Biochemist: How does our starting design, a 79-residue minibinder, sit on its target, a 2OG-Fe(II) oxygenase superfamily domain protein from Caudoviricetes?

Target: MDFILEAKIKDVSVCDRLIDFFQNSDFSINRRNPGETTTGVTDAKKSTDLTIYPFEKHLAPPVEEYLEHLFDVGKKYIDKYPTCNVYSPWGVAESVNIQWYKPGEGFYKWHTERCNAMHPHNNRHLVWMTYLNDIEEGGGTDFMHQNYTVKPKKGKTVIWPSDWTYTHKGQVAPNEDKYIITGWFSYLDETERVGSGGN

Starting binder: SVVDLLLAALENSSDEDEELNKTLAYLLIAIFSNHRWQPDMEWARARYEAIVAAADRLKAAGRKSKYVQEFVKYVEERR

A model of the two together, with the target as the first chain:
Amino acid sequence: MDFILEAKIKDVSVCDRLIDFFQNSDFSINRRNPGETTTGVTDAKKSTDLTIYPFEKHLAPPVEEYLEHLFDVGKKYIDKYPTCNVYSPWGVAESVNIQWYKPGEGFYKWHTERCNAMHPHNNRHLVWMTYLNDIEEGGGTDFMHQNYTVKPKKGKTVIWPSDWTYTHKGQVAPNEDKYIITGWFSYLDETERVGSGGN
Amino acid sequence: SVVDLLLAALENSSDEDEELNKTLAYLLIAIFSNHRWQPDMEWARARYEAIVAAADRLKAAGRKSKYVQEFVKYVEERR
Repeated sequence: MDFILEAKIKDVSVCDRLIDFFQNSDFSINRRNPGETTTGVTDAKKSTDLTIYPFEKHLAPPVEEYLEHLFDVGKKYIDKYPTCNVYSPWGVAESVNIQWYKPGEGFYKWHTERCNAMHPHNNRHLVWMTYLNDIEEGGGTDFMHQNYTVKPKKGKTVIWPSDWTYTHKGQVAPNEDKYIITGWFSYLDETERVGSGGN
Repeated sequence: SVVDLLLAALENSSDEDEELNKTLAYLLIAIFSNHRWQPDMEWARARYEAIVAAADRLKAAGRKSKYVQEFVKYVEERR
């Protein structure tokens, strides 16, 4: 048993709108940058990233549309693993990231998402990702301790726990472009938690 | 609640304070847009109702800030 859920979003055509937004919108053209790890731009990751913060996601209509589909998958995760939802409120509190890997590019290092005690890393509850295009060779996600590889498929969403037990790495797609959208479900910070406790 | 404090701040702000209005409006838009899937639906519903009521008051007040107007429009289109 592992706590990795794979589910296809209801309308995979949103993946095409996300890629188009990434490639062609003024929002993206003015903002996309070389991809970073926790320690900045390094040789451990080579990609082009568009980061969309929660306070600005309404300026990226395809991202808002996608988040509706993500929420449907998130409900499936809760239905399968209900104890993930019995402690404190959580939601999308960090950036949404569209990532483009050219052929041969990748995130070459094994890593996990809740990797230190610093905000925002310490609040990460679950990781989510959706493959935005089909990839014939490579391009999946390797999970070290599960001995498992998620294979890419346009519209496939994957949700997994954020800690070291789900140490993972992206497989290079050697001959194709790879597009993903990814982020975290995080326990809500003091600002959000005060509201939940008040009644 | 923190949402109530943010709403009160936006309702009492000057239309000329565009940086404050932008910050508050966009934060509240982000909070509102997340209510539809929040795992705690009771918690999410209370925040939804508060935000909708505040948007109605801001509209009725005739606020001139483009960011306040953007917040009101966002809520109206998705309520």

Structural biologist: Mainly through helix 2. Binder Y26, I29 and A30 cover the patch around target H58, R36 pairs with target E68, and W37 lies against target F71, W90 and F185. Helices 3 and 4 add flanking contacts. All structures and outcomes here are computed predictions, untested by experiment.

Biochemist: What happens with binder edits S to R at position 33 and N to Q at position 34?

Structural biologist: The mutant is inferior by the score. S33 and N34 hydrogen-bond to target K57 and the V92 backbone, respectively. Longer replacements may not fit, but no reliable pose emerges.

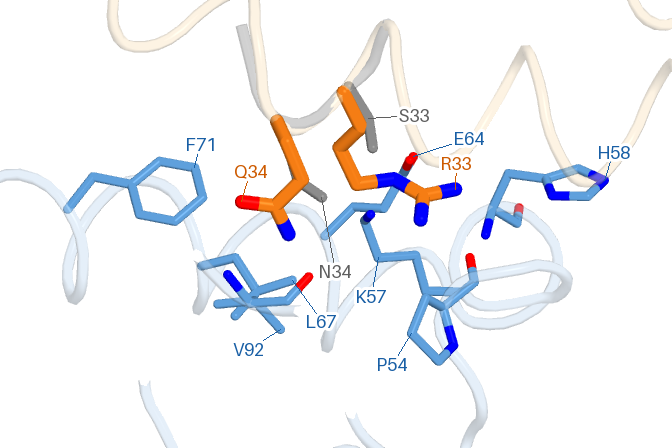
Edits to R33 and Q34, overlaid on the earlier pose near target K57 and V92, with old side chains gray, new ones orange and target residues blue. These views use one predicted model apiece and draw its polar contacts as dashes; the text goes by what most predictions agree on, which may be fewer bonds.

Biochemist: And H to F at position 35?

Structural biologist: That is predicted to boost binding and becomes the running best. Histidine has no steady partner, whereas phenylalanine meets target L188, plausibly burying nonpolar surface. Binder Y74 also gains a hydrogen bond to target K57.

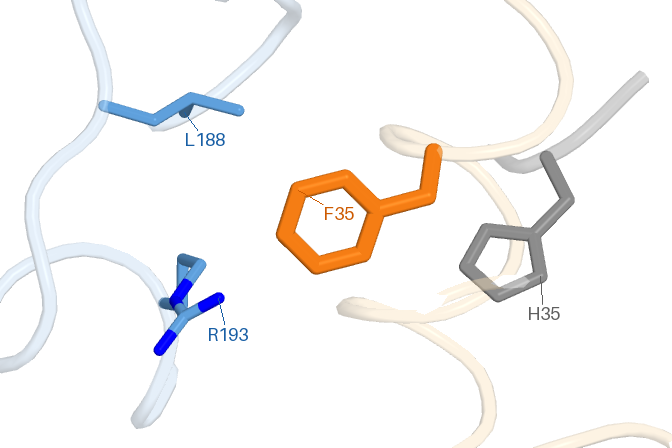
The edit to F35 beside target L188 and R193.

Biochemist: R to N at position 36, W to M at 37 and W to F at 43?

Structural biologist: Affinity is expected to fall sharply. The originals supply a salt bridge to target E68 and packing against target F71, P89 and R193. Smaller residues probably cannot replace all that, though the mutant's placement is uncertain.

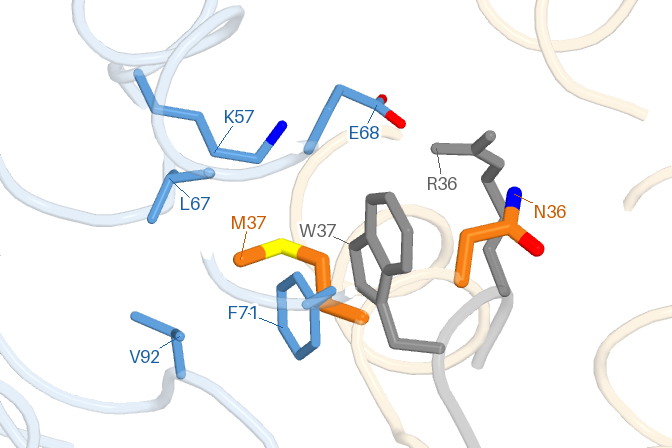
Edits to N36 and M37, overlaid on the earlier pose near target E68 and F71.

Biochemist: T to L at position 23, F to H at 35 and R to K at 47?

Structural biologist: They are predicted to diminish binding. H35 gives up target L188, and K47 lacks arginine's salt bridge, which in the running best goes to target E190. Either loss could matter; position 23 has no steady contact either way.

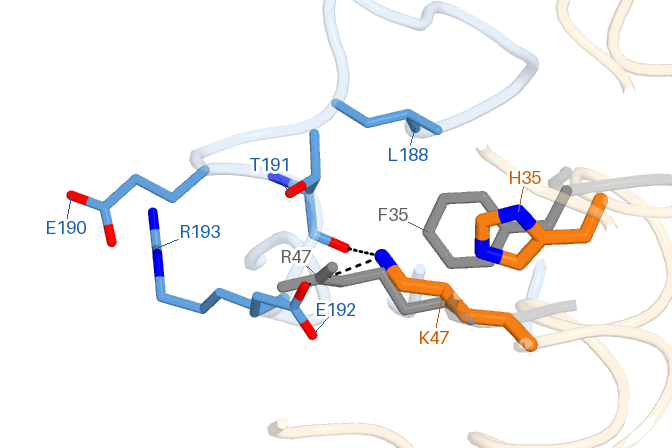
Edits to H35 and K47 near target L188 and E190.

Biochemist: V to Y at position 2, R to K at 36 and R to Q at 78?

Structural biologist: Far inferior by the score, with no dependable pose. V2 rests against target E190, R36 pairs with target E68, and R78 only grazes target E64. Tyrosine's bulk or lysine's shorter reach might be responsible.

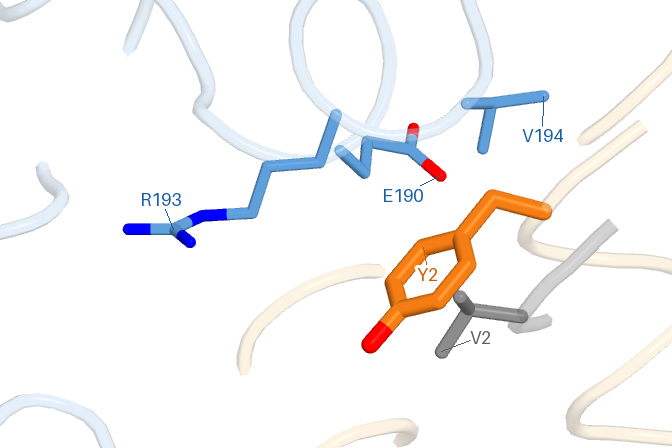
The edit to Y2 near target E190 and R193.

Biochemist: W to Y at position 37, Q to N at 38 and R to T at 47?

Structural biologist: These are expected to reduce affinity greatly. W37 meets target F71, Q38 bonds to the target's W90 backbone, and R47 pairs with target E190. Shorter residues may miss those partners, but this mutant cannot be placed confidently.

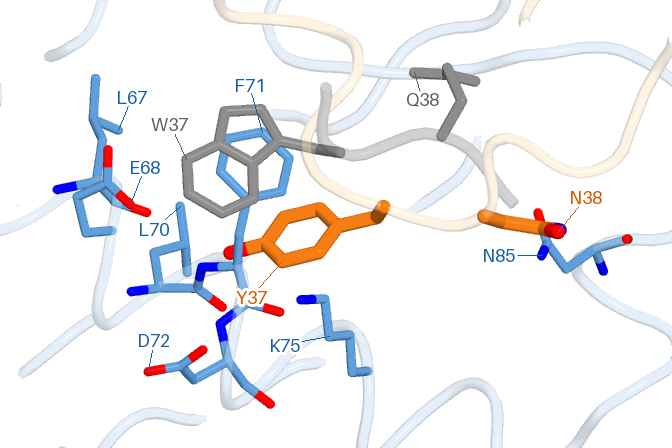
Edits to Y37 and N38, overlaid on the earlier pose near target F71 and N85.

Biochemist: What about W to Y at position 37 alone?

Structural biologist: It is inferior by the score. Tyrosine keeps target F71 and adds L67 and E68, while binder Y74 loses its bond to target K57. The larger indole may fill this site better.

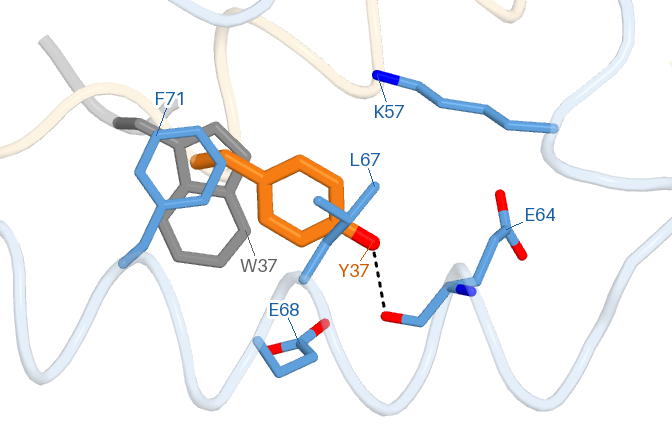
The edit to Y37 beside target L67, E68 and F71.

Biochemist: And N to Q at position 34 alone?

Structural biologist: Predicted binding diminishes. Asparagine touches target G91 and L188 and hydrogen-bonds to the V92 backbone. Glutamine lies against target V92 and A93 without that bond, suggesting its extra methylene misplaces the amide.

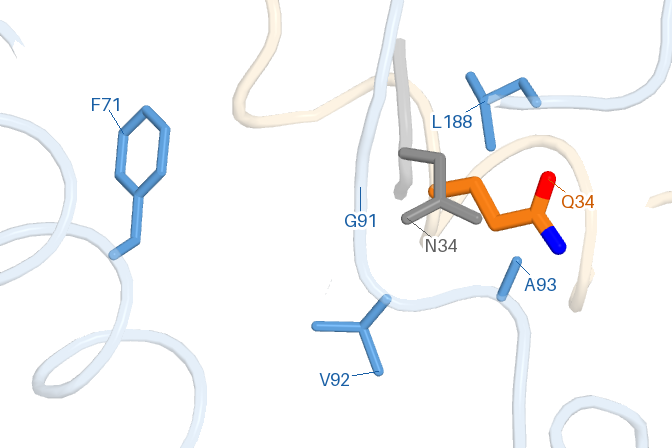
The edit to Q34 beside target V92 and A93.

Biochemist: I to D at position 29, F to Y at 35 and Q to M at 38?

Structural biologist: The combination is expected to reduce affinity. Y35 retains target L188, but methionine cannot make glutamine's bond to the target's W90 backbone. D29 gains a hydrogen bond to target H58, while binder E70 loses its own and binder Y74 releases target E64, suggesting a disturbed helix 4.

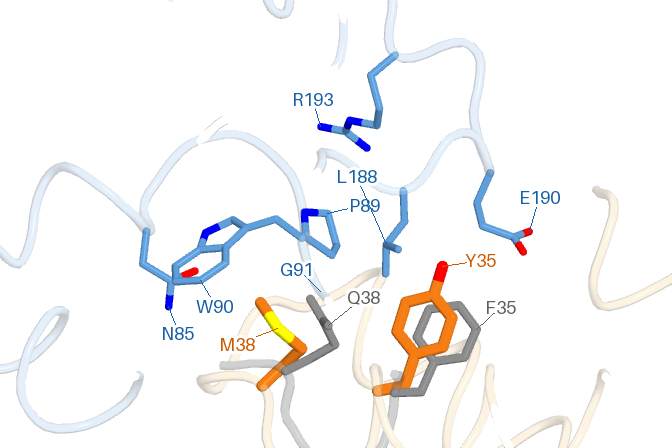
Edits to Y35 and M38 near target L188 and W90.

Biochemist: V to T at position 3 and M to Q at 41?

Structural biologist: Superior by the score, so both join the running best. Valine only brushes target E190, whereas threonine, with its hydroxyl, hydrogen-bonds there. Q41 sheds methionine's packing around target S88, and binder Q38 switches its bond from target W90 to N85. Neither edit can be credited alone.

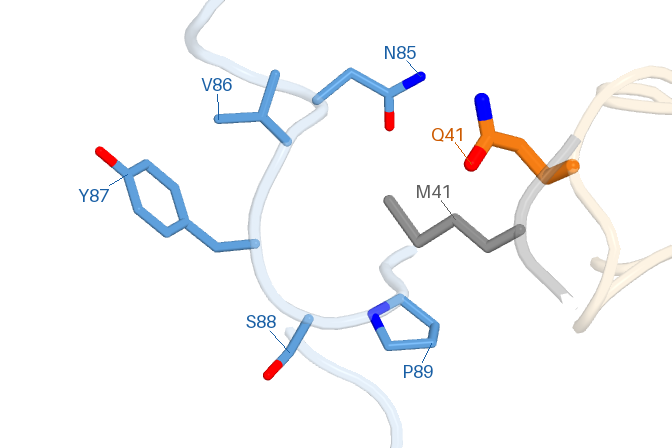
The edit to Q41 near target N85, S88 and P89.

Biochemist: Q to W at position 38?

Structural biologist: That is predicted to diminish binding greatly. Tryptophan leans on target W90 but forfeits the bond to N85. Binder F35 and W37 lose target E190 and I78, respectively, so the ring may unsettle its neighbours here.

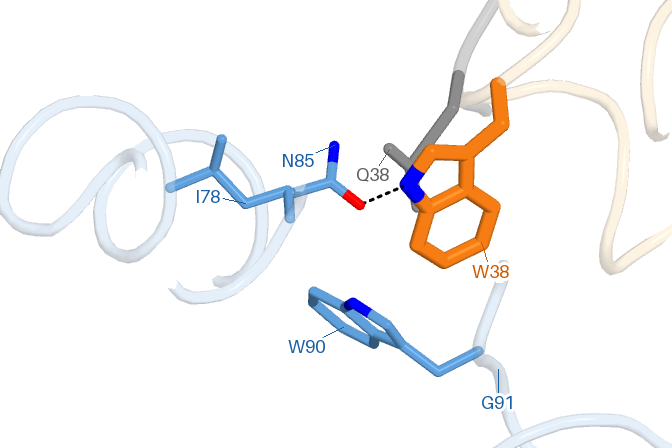
The edit to W38 near target N85 and W90.

Biochemist: T to V at position 3 and Q to D at 41?

Structural biologist: This mutant is far inferior by the score. Valine drops the hydrogen bonds to target E190. D41 meets target P89 rather than skimming N85, and binder Q38 swaps back to target W90. The lost bonds or the added charge could contribute.

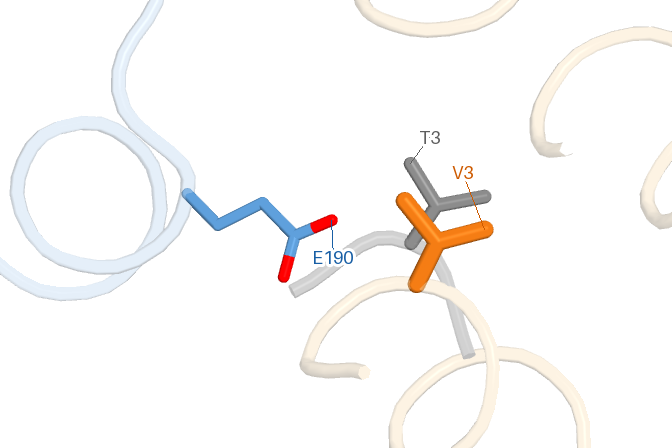
The edit to V3 beside target E190.

Biochemist: Q to W at position 38, P to R at 39 and R to K at 47?

Structural biologist: Together they are expected to enhance affinity, and all enter the running best. Position 38 leaves target N85 to nestle among F71, G74, K75, I78 and W90, bonding to the W90 backbone. Binder W37 shifts toward target K57, L67 and E68, and position 47 trades target E190 for E192. Neither residue at 39 has a steady contact, but removing proline may let the backbone accommodate both tryptophans.

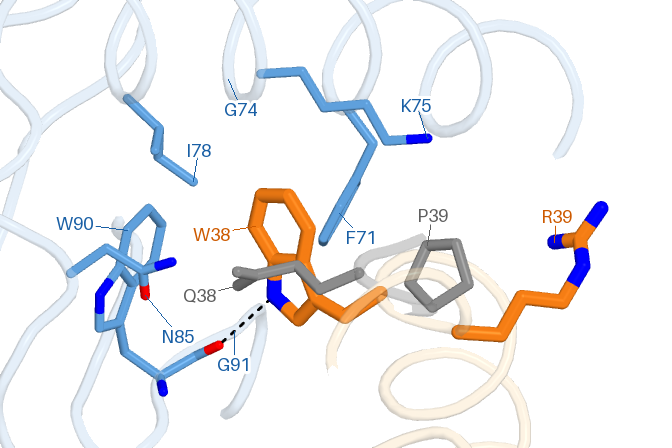
Edits to W38 and R39 near target F71, I78 and W90.

Biochemist: F to V at position 35, W to Q at 38 and K to E at 66?

Structural biologist: Binding is predicted to diminish. Valine loses phenylalanine's contact with target E190. Glutamine keeps the target W90 backbone bond but not tryptophan's broad packing, a likely cost. Position 66 has no steady partner either way.

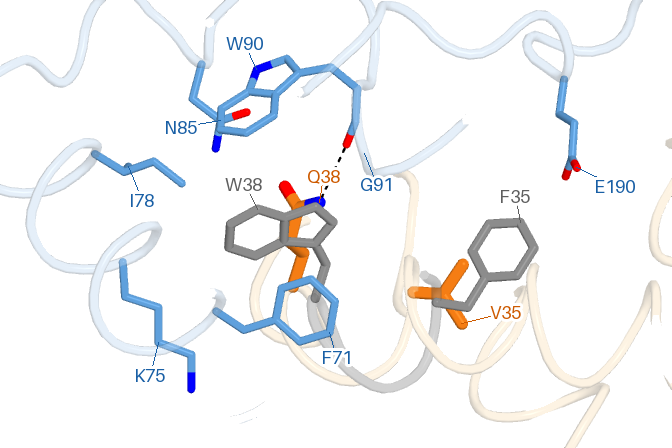
Edits to V35 and Q38 near target E190 and W90.

Biochemist: S to Y at position 1 and Y to R at 74?

Structural biologist: A large reduction in affinity is expected. Position 1 stays marginal. R74 forms a salt bridge with target E64 but sacrifices tyrosine's packing against target H58 and bond to K57. Binder S33 and W37 also lose that lysine, which arginine may repel.

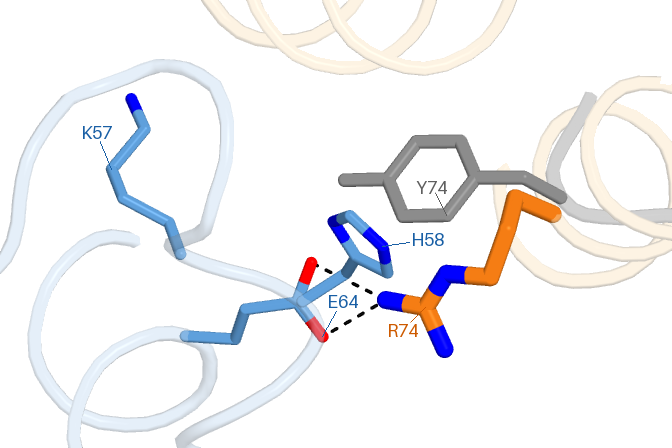
The edit to R74 beside target K57, H58 and E64.

Biochemist: F to V at position 35, W to Q at 38 and A to R at 46?

Structural biologist: Inferior by the score. Packing at 35 and 38 disappears again, and binder W37 slides back toward target G74 and K75. Position 46 makes no lasting contact before or after, so the edits at 35 and 38 are the likelier cause.

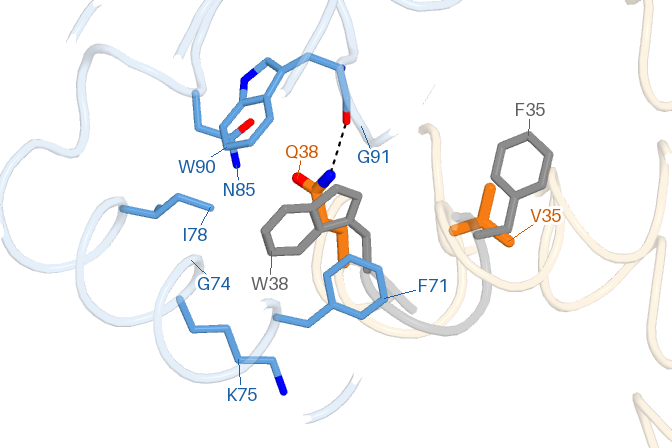
Edits to V35 and Q38 with target F71, G74 and K75.

Biochemist: Which design is best overall?

Structural biologist: The one carrying T3, F35, W38, R39, Q41 and K47, far superior to the start by the score, with a confidently predicted interface.

Final binder: SVTDLLLAALENSSDEDEELNKTLAYLLIAIFSNFRWWRDQEWARAKYEAIVAAADRLKAAGRKSKYVQEFVKYVEERR

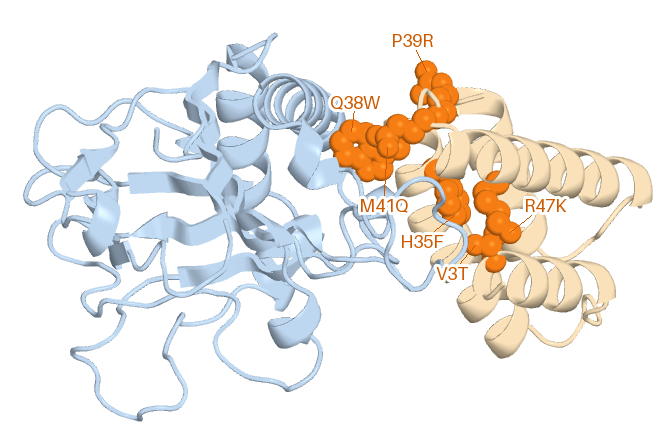
The final complex, target pale blue and binder pale orange, with side chains changed from the start as orange spheres.

Biochemist: So what does this target want from a binder?

Structural biologist: The predictions favor an aromatic centre: binder W37 and W38 around target F71, F35 near target L188 and E190, and Y26 and Y74 against target H58. Around it they favor compact hydrogen-bonding residues, with T3, S33 and N34 meeting target E190, K57 and the V92 backbone. Positive side chains at 36, 47 and 78 complement target E68, E192 and E64.

They disfavor lengthening N34, putting tyrosine at 37, or introducing W38 without its companion edits. Shrinking F35 and replacing R36 or Y74 also look unfavorable, though that evidence comes only from combined edits.